Side-chain preferences of a minibinder against a carboxymuconolactone decarboxylase-like protein

The binder covers a largely helical surface of its target, a carboxymuconolactone decarboxylase-like domain-containing protein, where methionines and aromatic rings lie among charged side chains. It is a minibinder of 82 residues and initially makes most of its contacts through helix 1, with support from helices 2 and 4 and a loop. All structures here are computed, so every effect on binding is a prediction rather than a measurement.

Target sequence: MSARLDYAAVAPGAIKAQYGVHVYLEGCGLSMTLQELIFLRVSQINGCAYCLDMHAKALRKDGEGQQRLDAVAGWREAHGLFSARERAALAWAEALTLVADTRQVADSIYDEVKAQFSDRELVDLTLAICSINSWNRLAVGFARGPEPDEQSRKAAA

Starting binder sequence: SKKELINFALNILYVLKFLGYKEYAKELEKIIDEILDSDDSDDENAKRLLKFAERFVKENDDDEVNEYVKKYIEKFEDYLKQ

In silico complex, binder last:
């Protein structure tokens, strides 16, 4: 994998610190499916190909149907594909990912996510969103891309 | 269950990818794909994952990463006792 810096090799302590957040999230009580949908959607917004590949594969390996993966970028119009809880989480994730541009989060978005998540769950969800944004920035900033499989290599050749 | 074993394996895969263990990550990803494509029993799949994780810990020098992976070794061992 060609990258500007191999950040994990250069500063393993920094990456271990970031990974510790992921370890907390593994045990926090939010389902793996919910977290991976958030990770996929945020990676789409930030254009992180490495993380897109990782999280789409994880969702498929966890048994997620292809229709939901294909439609998550259009979740607002994908009626019947995402639960009210998933839709609220996706809206929250998008708002927080774009916060540097918007400089705020609309009360309506907060009200919807507050209706679907307990206080603890909402903090954990917010931490998951922060975490994927950090991983996206590391991968994009240092130009880390996915490893092509043989089928993809052939198609691109 | 197969789903539970795959979730354990995905957690190991994430640490391997995040910390740059490229060759181990490729090996584990292939094992996961083979598990998903086969009719093998859950016991056979758990043994395959356990063998990979034990080899990783034996070969790897980083105690912090090894301690994390050992948590999943215990989960695979517990699974096989049932």
């Amino acid at each position: 994998m060609s990258a500007r810096l191999d950040y994990a090799a250069v500063a393993p302590g920094a990456i271990k610190a970031q990974y510790g957040v992921h370890v907390y999230l593994e045990g926090c009580g939010l389902s793996m499916t919910l977290q991976e949908l958030i990770f996929l959607r945020v990676s789409q917004i930030n254009g992180c190909a490495y993380c897109l590949d990782m999280h789409a594969k994880a969702l498929r390996k966890d048994g997620e149907g292809q229709q939901r993966l294909d439609a998550v970028a259009g979740w607002r119009e994908a009626h019947g594909l995402f639960s009210a809880r998933e839709r609220a989480a996706l809206a929250w994730a998008e708002a927080l990912t774009l916060v540097a541009d918007t400089r705020q989060v609309a009360d309506s978005i907060y009200d919807e996510v507050k209706a679907q998540f307990s206080d603890r769950e909402l903090v954990d969800l917010t931490l998951a969103i922060c975490s994927i944004n950090s991983w996206n920035r590391l991968a994009v900033g240092f130009a880390r891309g996915p490893e092509p499989d043989e089928q993809s290599r052939k198609a691109a050749a | 269950s197969k789903k539970e074993l795959i979730n354990f394996a995905l957690n190991i895969l994430y640490v391997l990818k995040f910390l740059g263990y490229k060759e181990y990550a490729k090996e584990l990803e292939k094992i996961i794909d083979e598990i998903l494509d086969s009719d093998d029993s859950d016991d056979e799949n758990a043994k395959r994952l356990l063998k990979f994780a034990e080899r990783f810990v034996k070969e790897n020098d980083d105690d912090e990463v090894n301690e994390y992976v050992k948590k999943y070794i215990e989960k695979f061992e517990d699974y096989l006792k049932q």

Each candidate is made from and compared with the parent, the best design up to that point. Mutations always refer to the binder.

(1) The first candidate combines Y14->N, F18->I and L19->S in helix 1, and its predicted affinity is much lower. In the parent, binder Y14 hydrogen-bonds to target E36 and H55, F18 rests against target Y19, H22, M54 and W135, and L19 covers target I15 and K16. The candidate cannot be placed reliably on the target, so its contacts are unknown. Shrinking all three side chains probably removes too much packing surface.

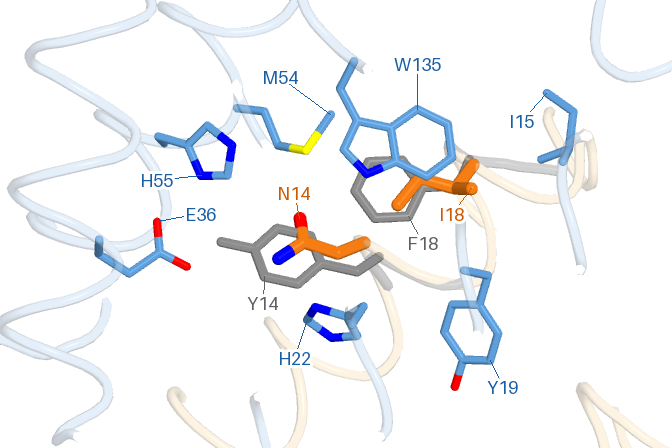
F18->I and Y14->N near target Y19, H22, E36, M54 and H55, with old side chains gray, new ones orange and target residues blue. Each close-up shows one of several predicted models, with close polar atoms joined by dashes; some don't hold up in repeat predictions, and the text doesn't count them.

(2) Pairing N11->H with L19->V is predicted to diminish binding. Binder H11 adds a hydrogen bond to target E26, and binder K3 gains a salt bridge to target D62. The shorter valine, however, gives up target I15 and K16 and only grazes A8, a loss that may outweigh the polar gains.

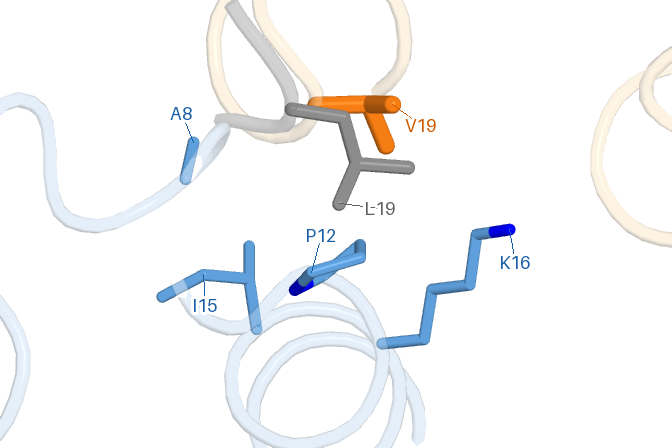
L19->V beside target A8, P12, I15 and K16.

(3) For K3->R, L19->Y and V65->M, the predicted effect is strongly negative. Binder K3 and V65, the latter in helix 4, scarcely reach the target in the parent, whereas L19 sits on target I15 and K16. A tyrosine hydroxyl may suit that patch poorly, but with no dependable model of the complex the cause remains open.

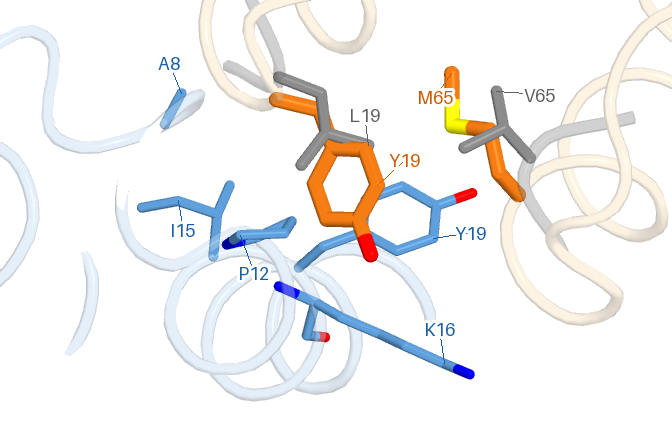
L19->Y and V65->M with target I15, K16 and Y19.

(4) Together, N7->R, N11->Y, F18->Y and Y68->H are predicted to boost binding. Binder R7 keeps the contact with target M32 and reaches target D62 to form a salt bridge. Binder Y18 preserves the phenylalanine's packing and hydrogen-bonds to target H55, which Y14 ceases to do. Binder Y11 still lies against target E26, while H68 stays on target Y19 and V23 without the old hydrogen bonds to Y19 and E26. The new charge pair is a plausible contributor, although no mutation is tested alone. This candidate becomes the parent.

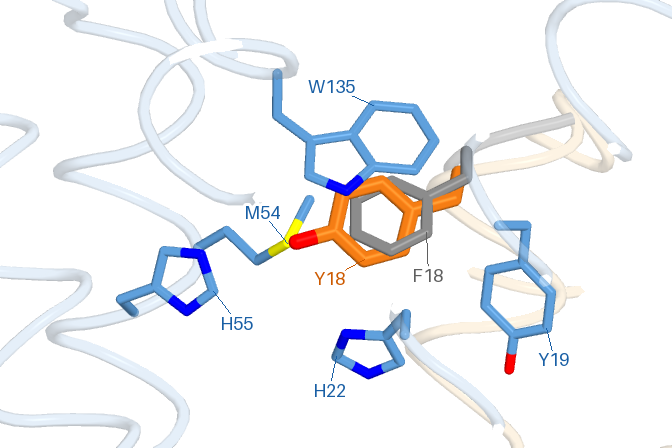
F18->Y among target Y19, H22, M54, H55 and W135.

(5) L10->I and I32->E leave predicted affinity essentially unchanged. Binder I10 retains target M32 and A58 but loses K61, while position 32 in helix 2 trades packing on that lysine for a salt bridge. The exchanges may roughly cancel, and the parent is kept.

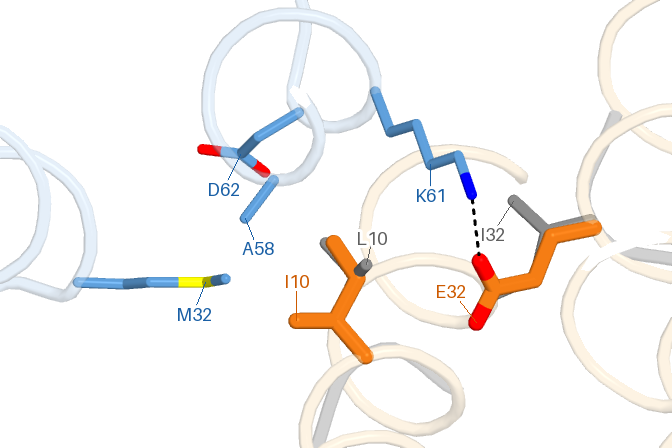
L10->I and I32->E near target M32, A58 and K61.

(6) Predicted affinity is lower with K17->I, D33->Y and H68->W. Binder I17 still touches target M54, and W68 adds target K16 to its neighbors. At position 33, a salt bridge to target K61 gives way to simple packing, which suggests that this lysine is better served by a carboxylate than by a ring.

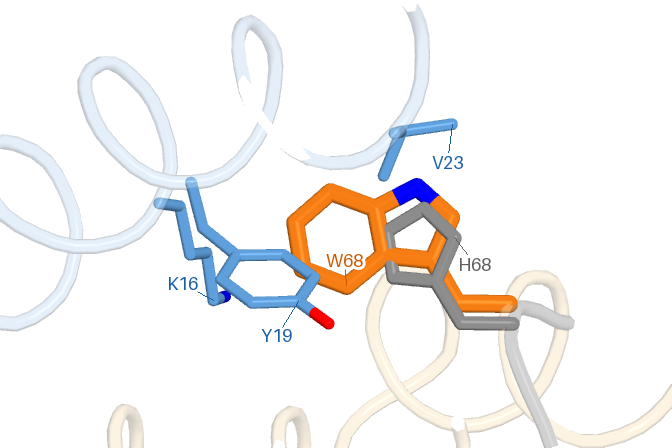
H68->W against target K16, Y19 and V23.

(7) The predicted effect of V15->I, Y18->L and K26->H is about neutral, and the parent stays. Binder I15 remains on target Y19, and H26 lets go of target E147. Leucine at 18 holds target M54 and W135 but abandons Y19, H22 and the hydrogen bond to H55. Hydrophobic contact with M54 and W135 may therefore be this position's main job.

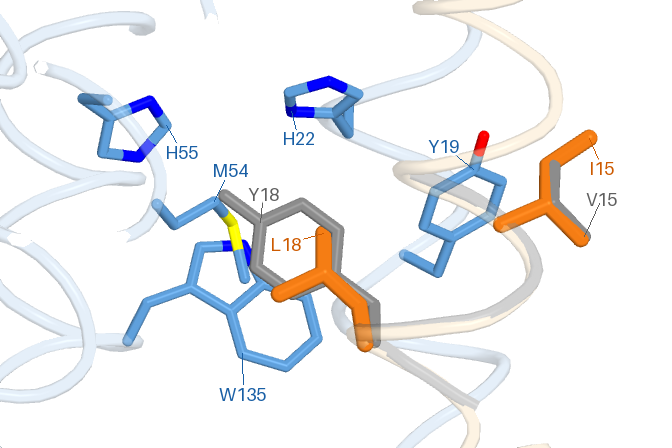
Y18->L and V15->I with target Y19, H22, M54 and W135.

(8) A candidate carrying V15->F and D33->Y has lower predicted affinity. Phenylalanine meets target Y19 just as valine does, and binder Y18 loses its hydrogen bond to target H55. Position 33 again forfeits its salt bridge to target K61, although binder E29 now supplies one. Either the lost aspartate or the bulkier residue at 15 could be responsible.

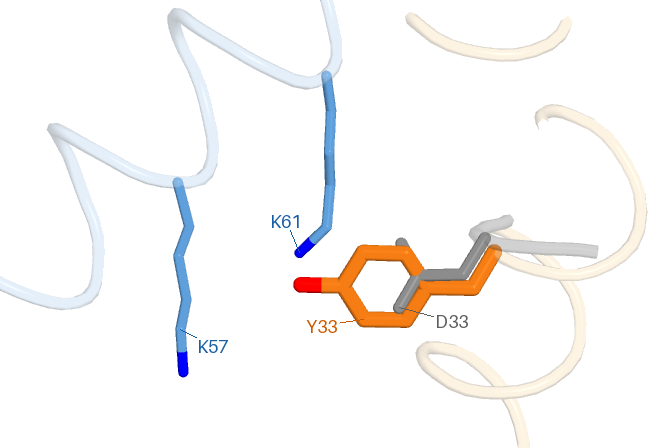
D33->Y beside target K57 and K61.

(9) With V15->L, L19->F and K22->E, the predicted effect is positive. Binder K22 in helix 2 only brushes target M1, whereas glutamate forms a salt bridge with R144 in a target loop. Binder L15 stays on target Y19, and F19 keeps target I15, K16 and Y19, each offering more nonpolar surface to the same partners. Both charge matching and fuller packing may contribute, and all three mutations pass into the new parent.

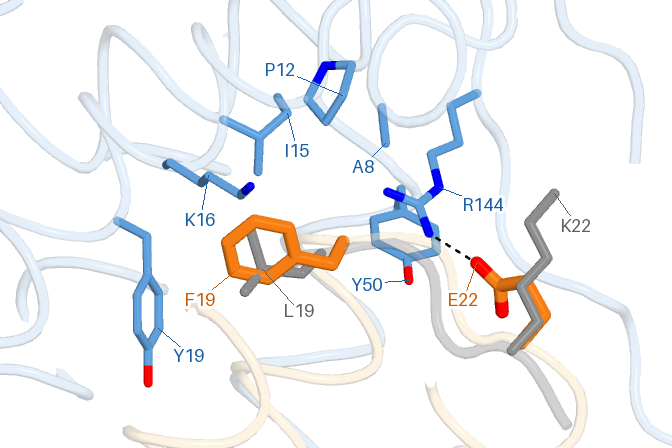
L19->F and K22->E with target I15, K16, Y19 and R144.

(10) K3->A, L15->Y and E64->Y are predicted to diminish binding sharply. Position 3 has little contact to lose, and binder Y15 still meets target Y19. Tyrosine at 64 in helix 4 touches target K16 but cannot pair with its charge, and the salt bridge from the binder's own D62 also disappears. Depriving K16 of both acidic partners is a likely cost.

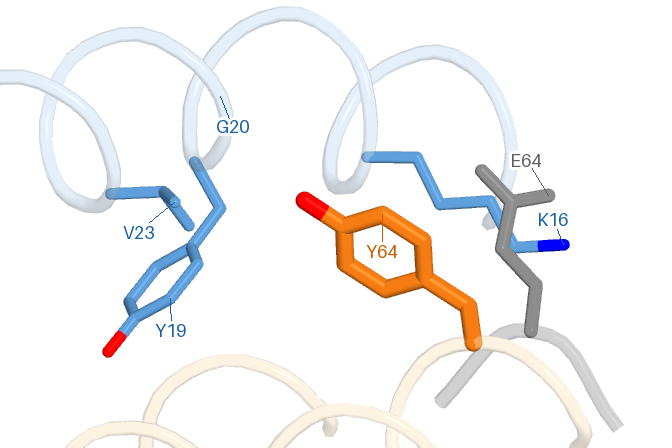
E64->Y near target K16, Y19 and V23.

(11) Introducing I6->Y, L10->M and E64->R gives a much lower predicted affinity. Binder Y6, unlike the peripheral isoleucine, hydrogen-bonds to the target backbone at A58 and D62, but binder R7 loses its salt bridge to that aspartate. Binder M10 and I32 no longer contact target K61. Arginine at 64 also puts a positive charge beside target K16, for which a new salt bridge from binder E67 may not compensate.

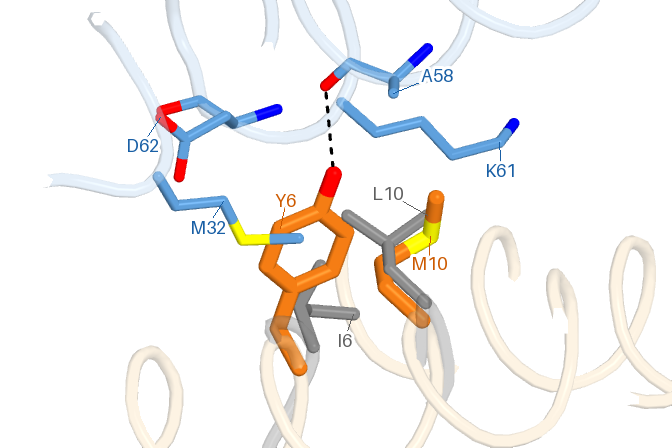
L10->M and I6->Y with target M32, A58, K61 and D62.

(12) The combination of R7->Q, K17->N, E22->K and K26->R has a strongly negative predicted effect. Binder Q7 reduces the salt bridge with target D62 to a hydrogen bond, K22 releases target R144, and R26 keeps only a glancing contact with target E147. Binder N17 swaps packing on target Y50 for a backbone hydrogen bond. The loss of charge pairs at 7, 22 and 26 is the simplest explanation.

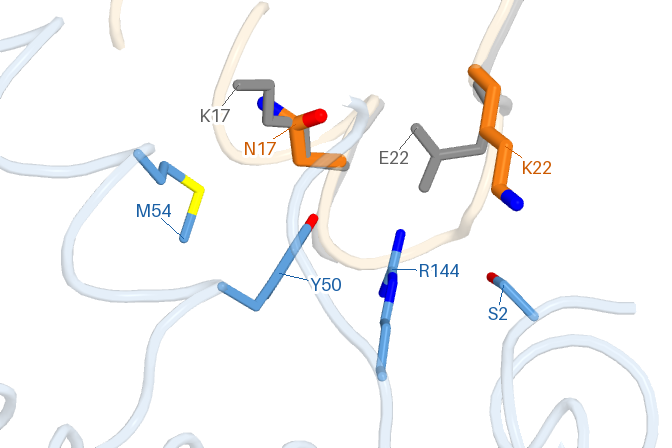
K17->N and E22->K near target Y50, M54 and R144.

(13) R7->H with E64->F is predicted to diminish binding. Histidine hydrogen-bonds to target D62 in place of the salt bridge. Phenylalanine spreads over target K16 and Y19, but K16 loses its pairing with binder positions 62 and 64. Extra packing again seems a poor substitute for complementary charge.

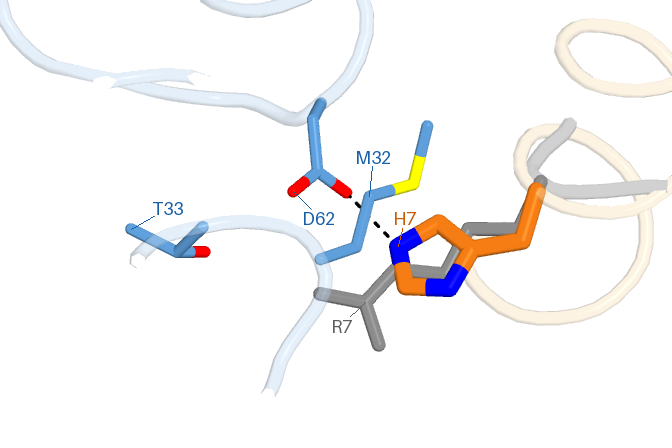
R7->H beside target M32, T33 and D62.

(14) Predicted affinity is far lower after F19->W and E22->Q. Tryptophan touches the same target residues as phenylalanine, while neutral glutamine gives up the salt bridge to target R144. Binder K17 also loses its backbone hydrogen bond to R144, and binder D62 its pairing with target K16. The missing charge may account for this, or the larger ring may shift the binder.

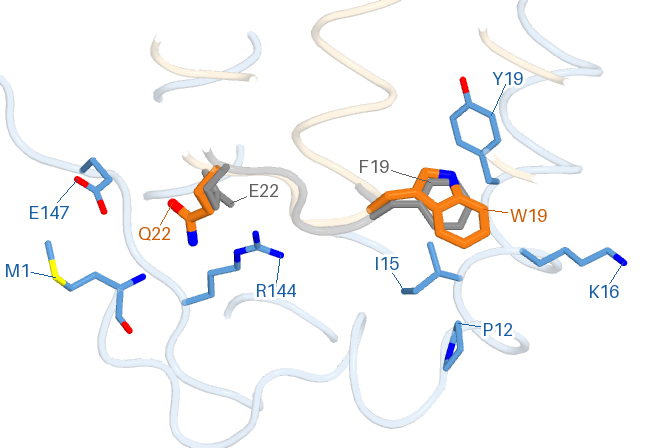
F19->W and E22->Q with target I15, K16, Y19, R144 and E147.

(15) For L15->W, F19->M and E29->Q, the predicted effect is large and negative. Binder W15 stays on target Y19, but M19 loses that ring, keeping only target I15 and K16, and binder Y18 leaves target H22. Position 29 is marginal before and after. Crowding by tryptophan is possible, though these modest contact changes do not fully explain the size of the drop.

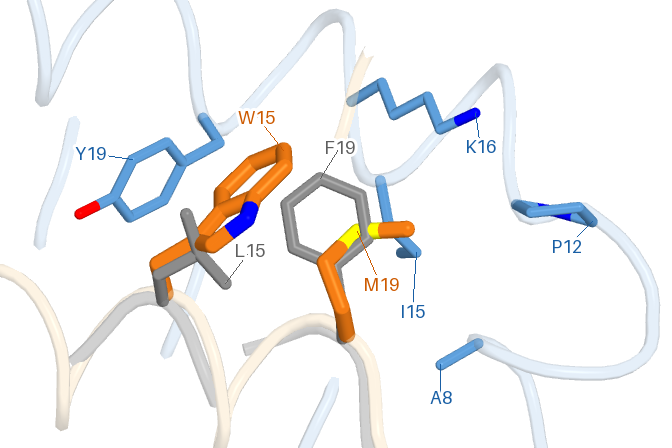
F19->M and L15->W near target I15, K16 and Y19.

(16) L10->I and Y14->H are predicted to boost binding. Binder I10 keeps target M32, A58 and K61 and adds D62. Binder H14 retains only target M54, giving up the tyrosine's wider packing and its hydrogen bond to target E36. Elsewhere, binder Y11 gains target M32, and E29 pairs with target K57, although binder K17 also approaches that like charge. The smaller ring may let the helices settle differently, but the contacts offer no clear explanation. Both mutations are kept.

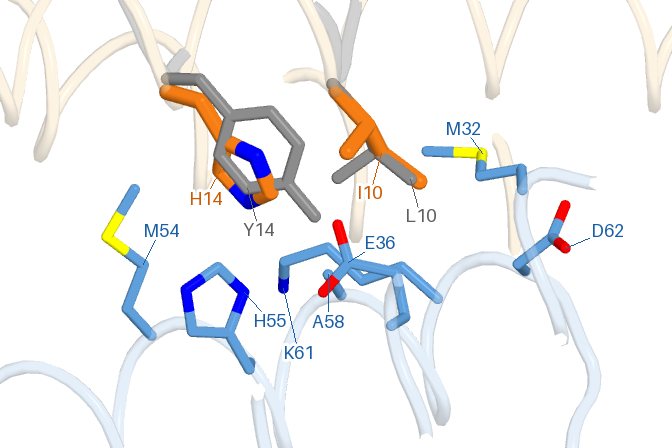
Y14->H and L10->I with target M32, E36, M54, A58, K61 and D62.

Candidate 16 is the best design overall, with a confidently modeled interface and a predicted affinity far higher than that of the start. It carries N7->R, L10->I, N11->Y, Y14->H, V15->L, F18->Y, L19->F, K22->E and Y68->H.

Final binder sequence: SKKELIRFAIYILHLLKYFGYEEYAKELEKIIDEILDSDDSDDENAKRLLKFAERFVKENDDDEVNEHVKKYIEKFEDYLKQ

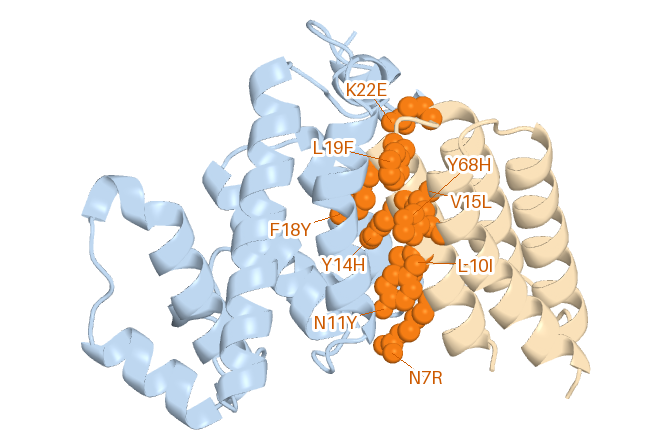
The final complex, with the target pale blue, the binder pale orange and side chains that differ from the start as orange spheres.

Because mutations always come in groups, preferences at single positions are inferences. The predictions favor a largely hydrophobic face on binder helix 1: isoleucine or leucine at 10 against target M32 and A58, histidine at 14 on target M54, an aliphatic residue at 15 on target Y19, and phenylalanine at 19 over target I15, K16 and Y19. Position 18 appears to need a ring or leucine that reaches target M54 and W135.

Around this face, the predictions favor complementary charges: binder R7 for target D62, binder E22 for target R144, binder D33 for target K61, and binder D62 and E64 for target K16. They argue against neutralizing or reversing the charges at 7, 22, 33 and 64, placing an aromatic residue at 15, or shrinking 14, 18 and 19 together. At 19, every residue tried other than leucine or phenylalanine accompanies lower predicted affinity.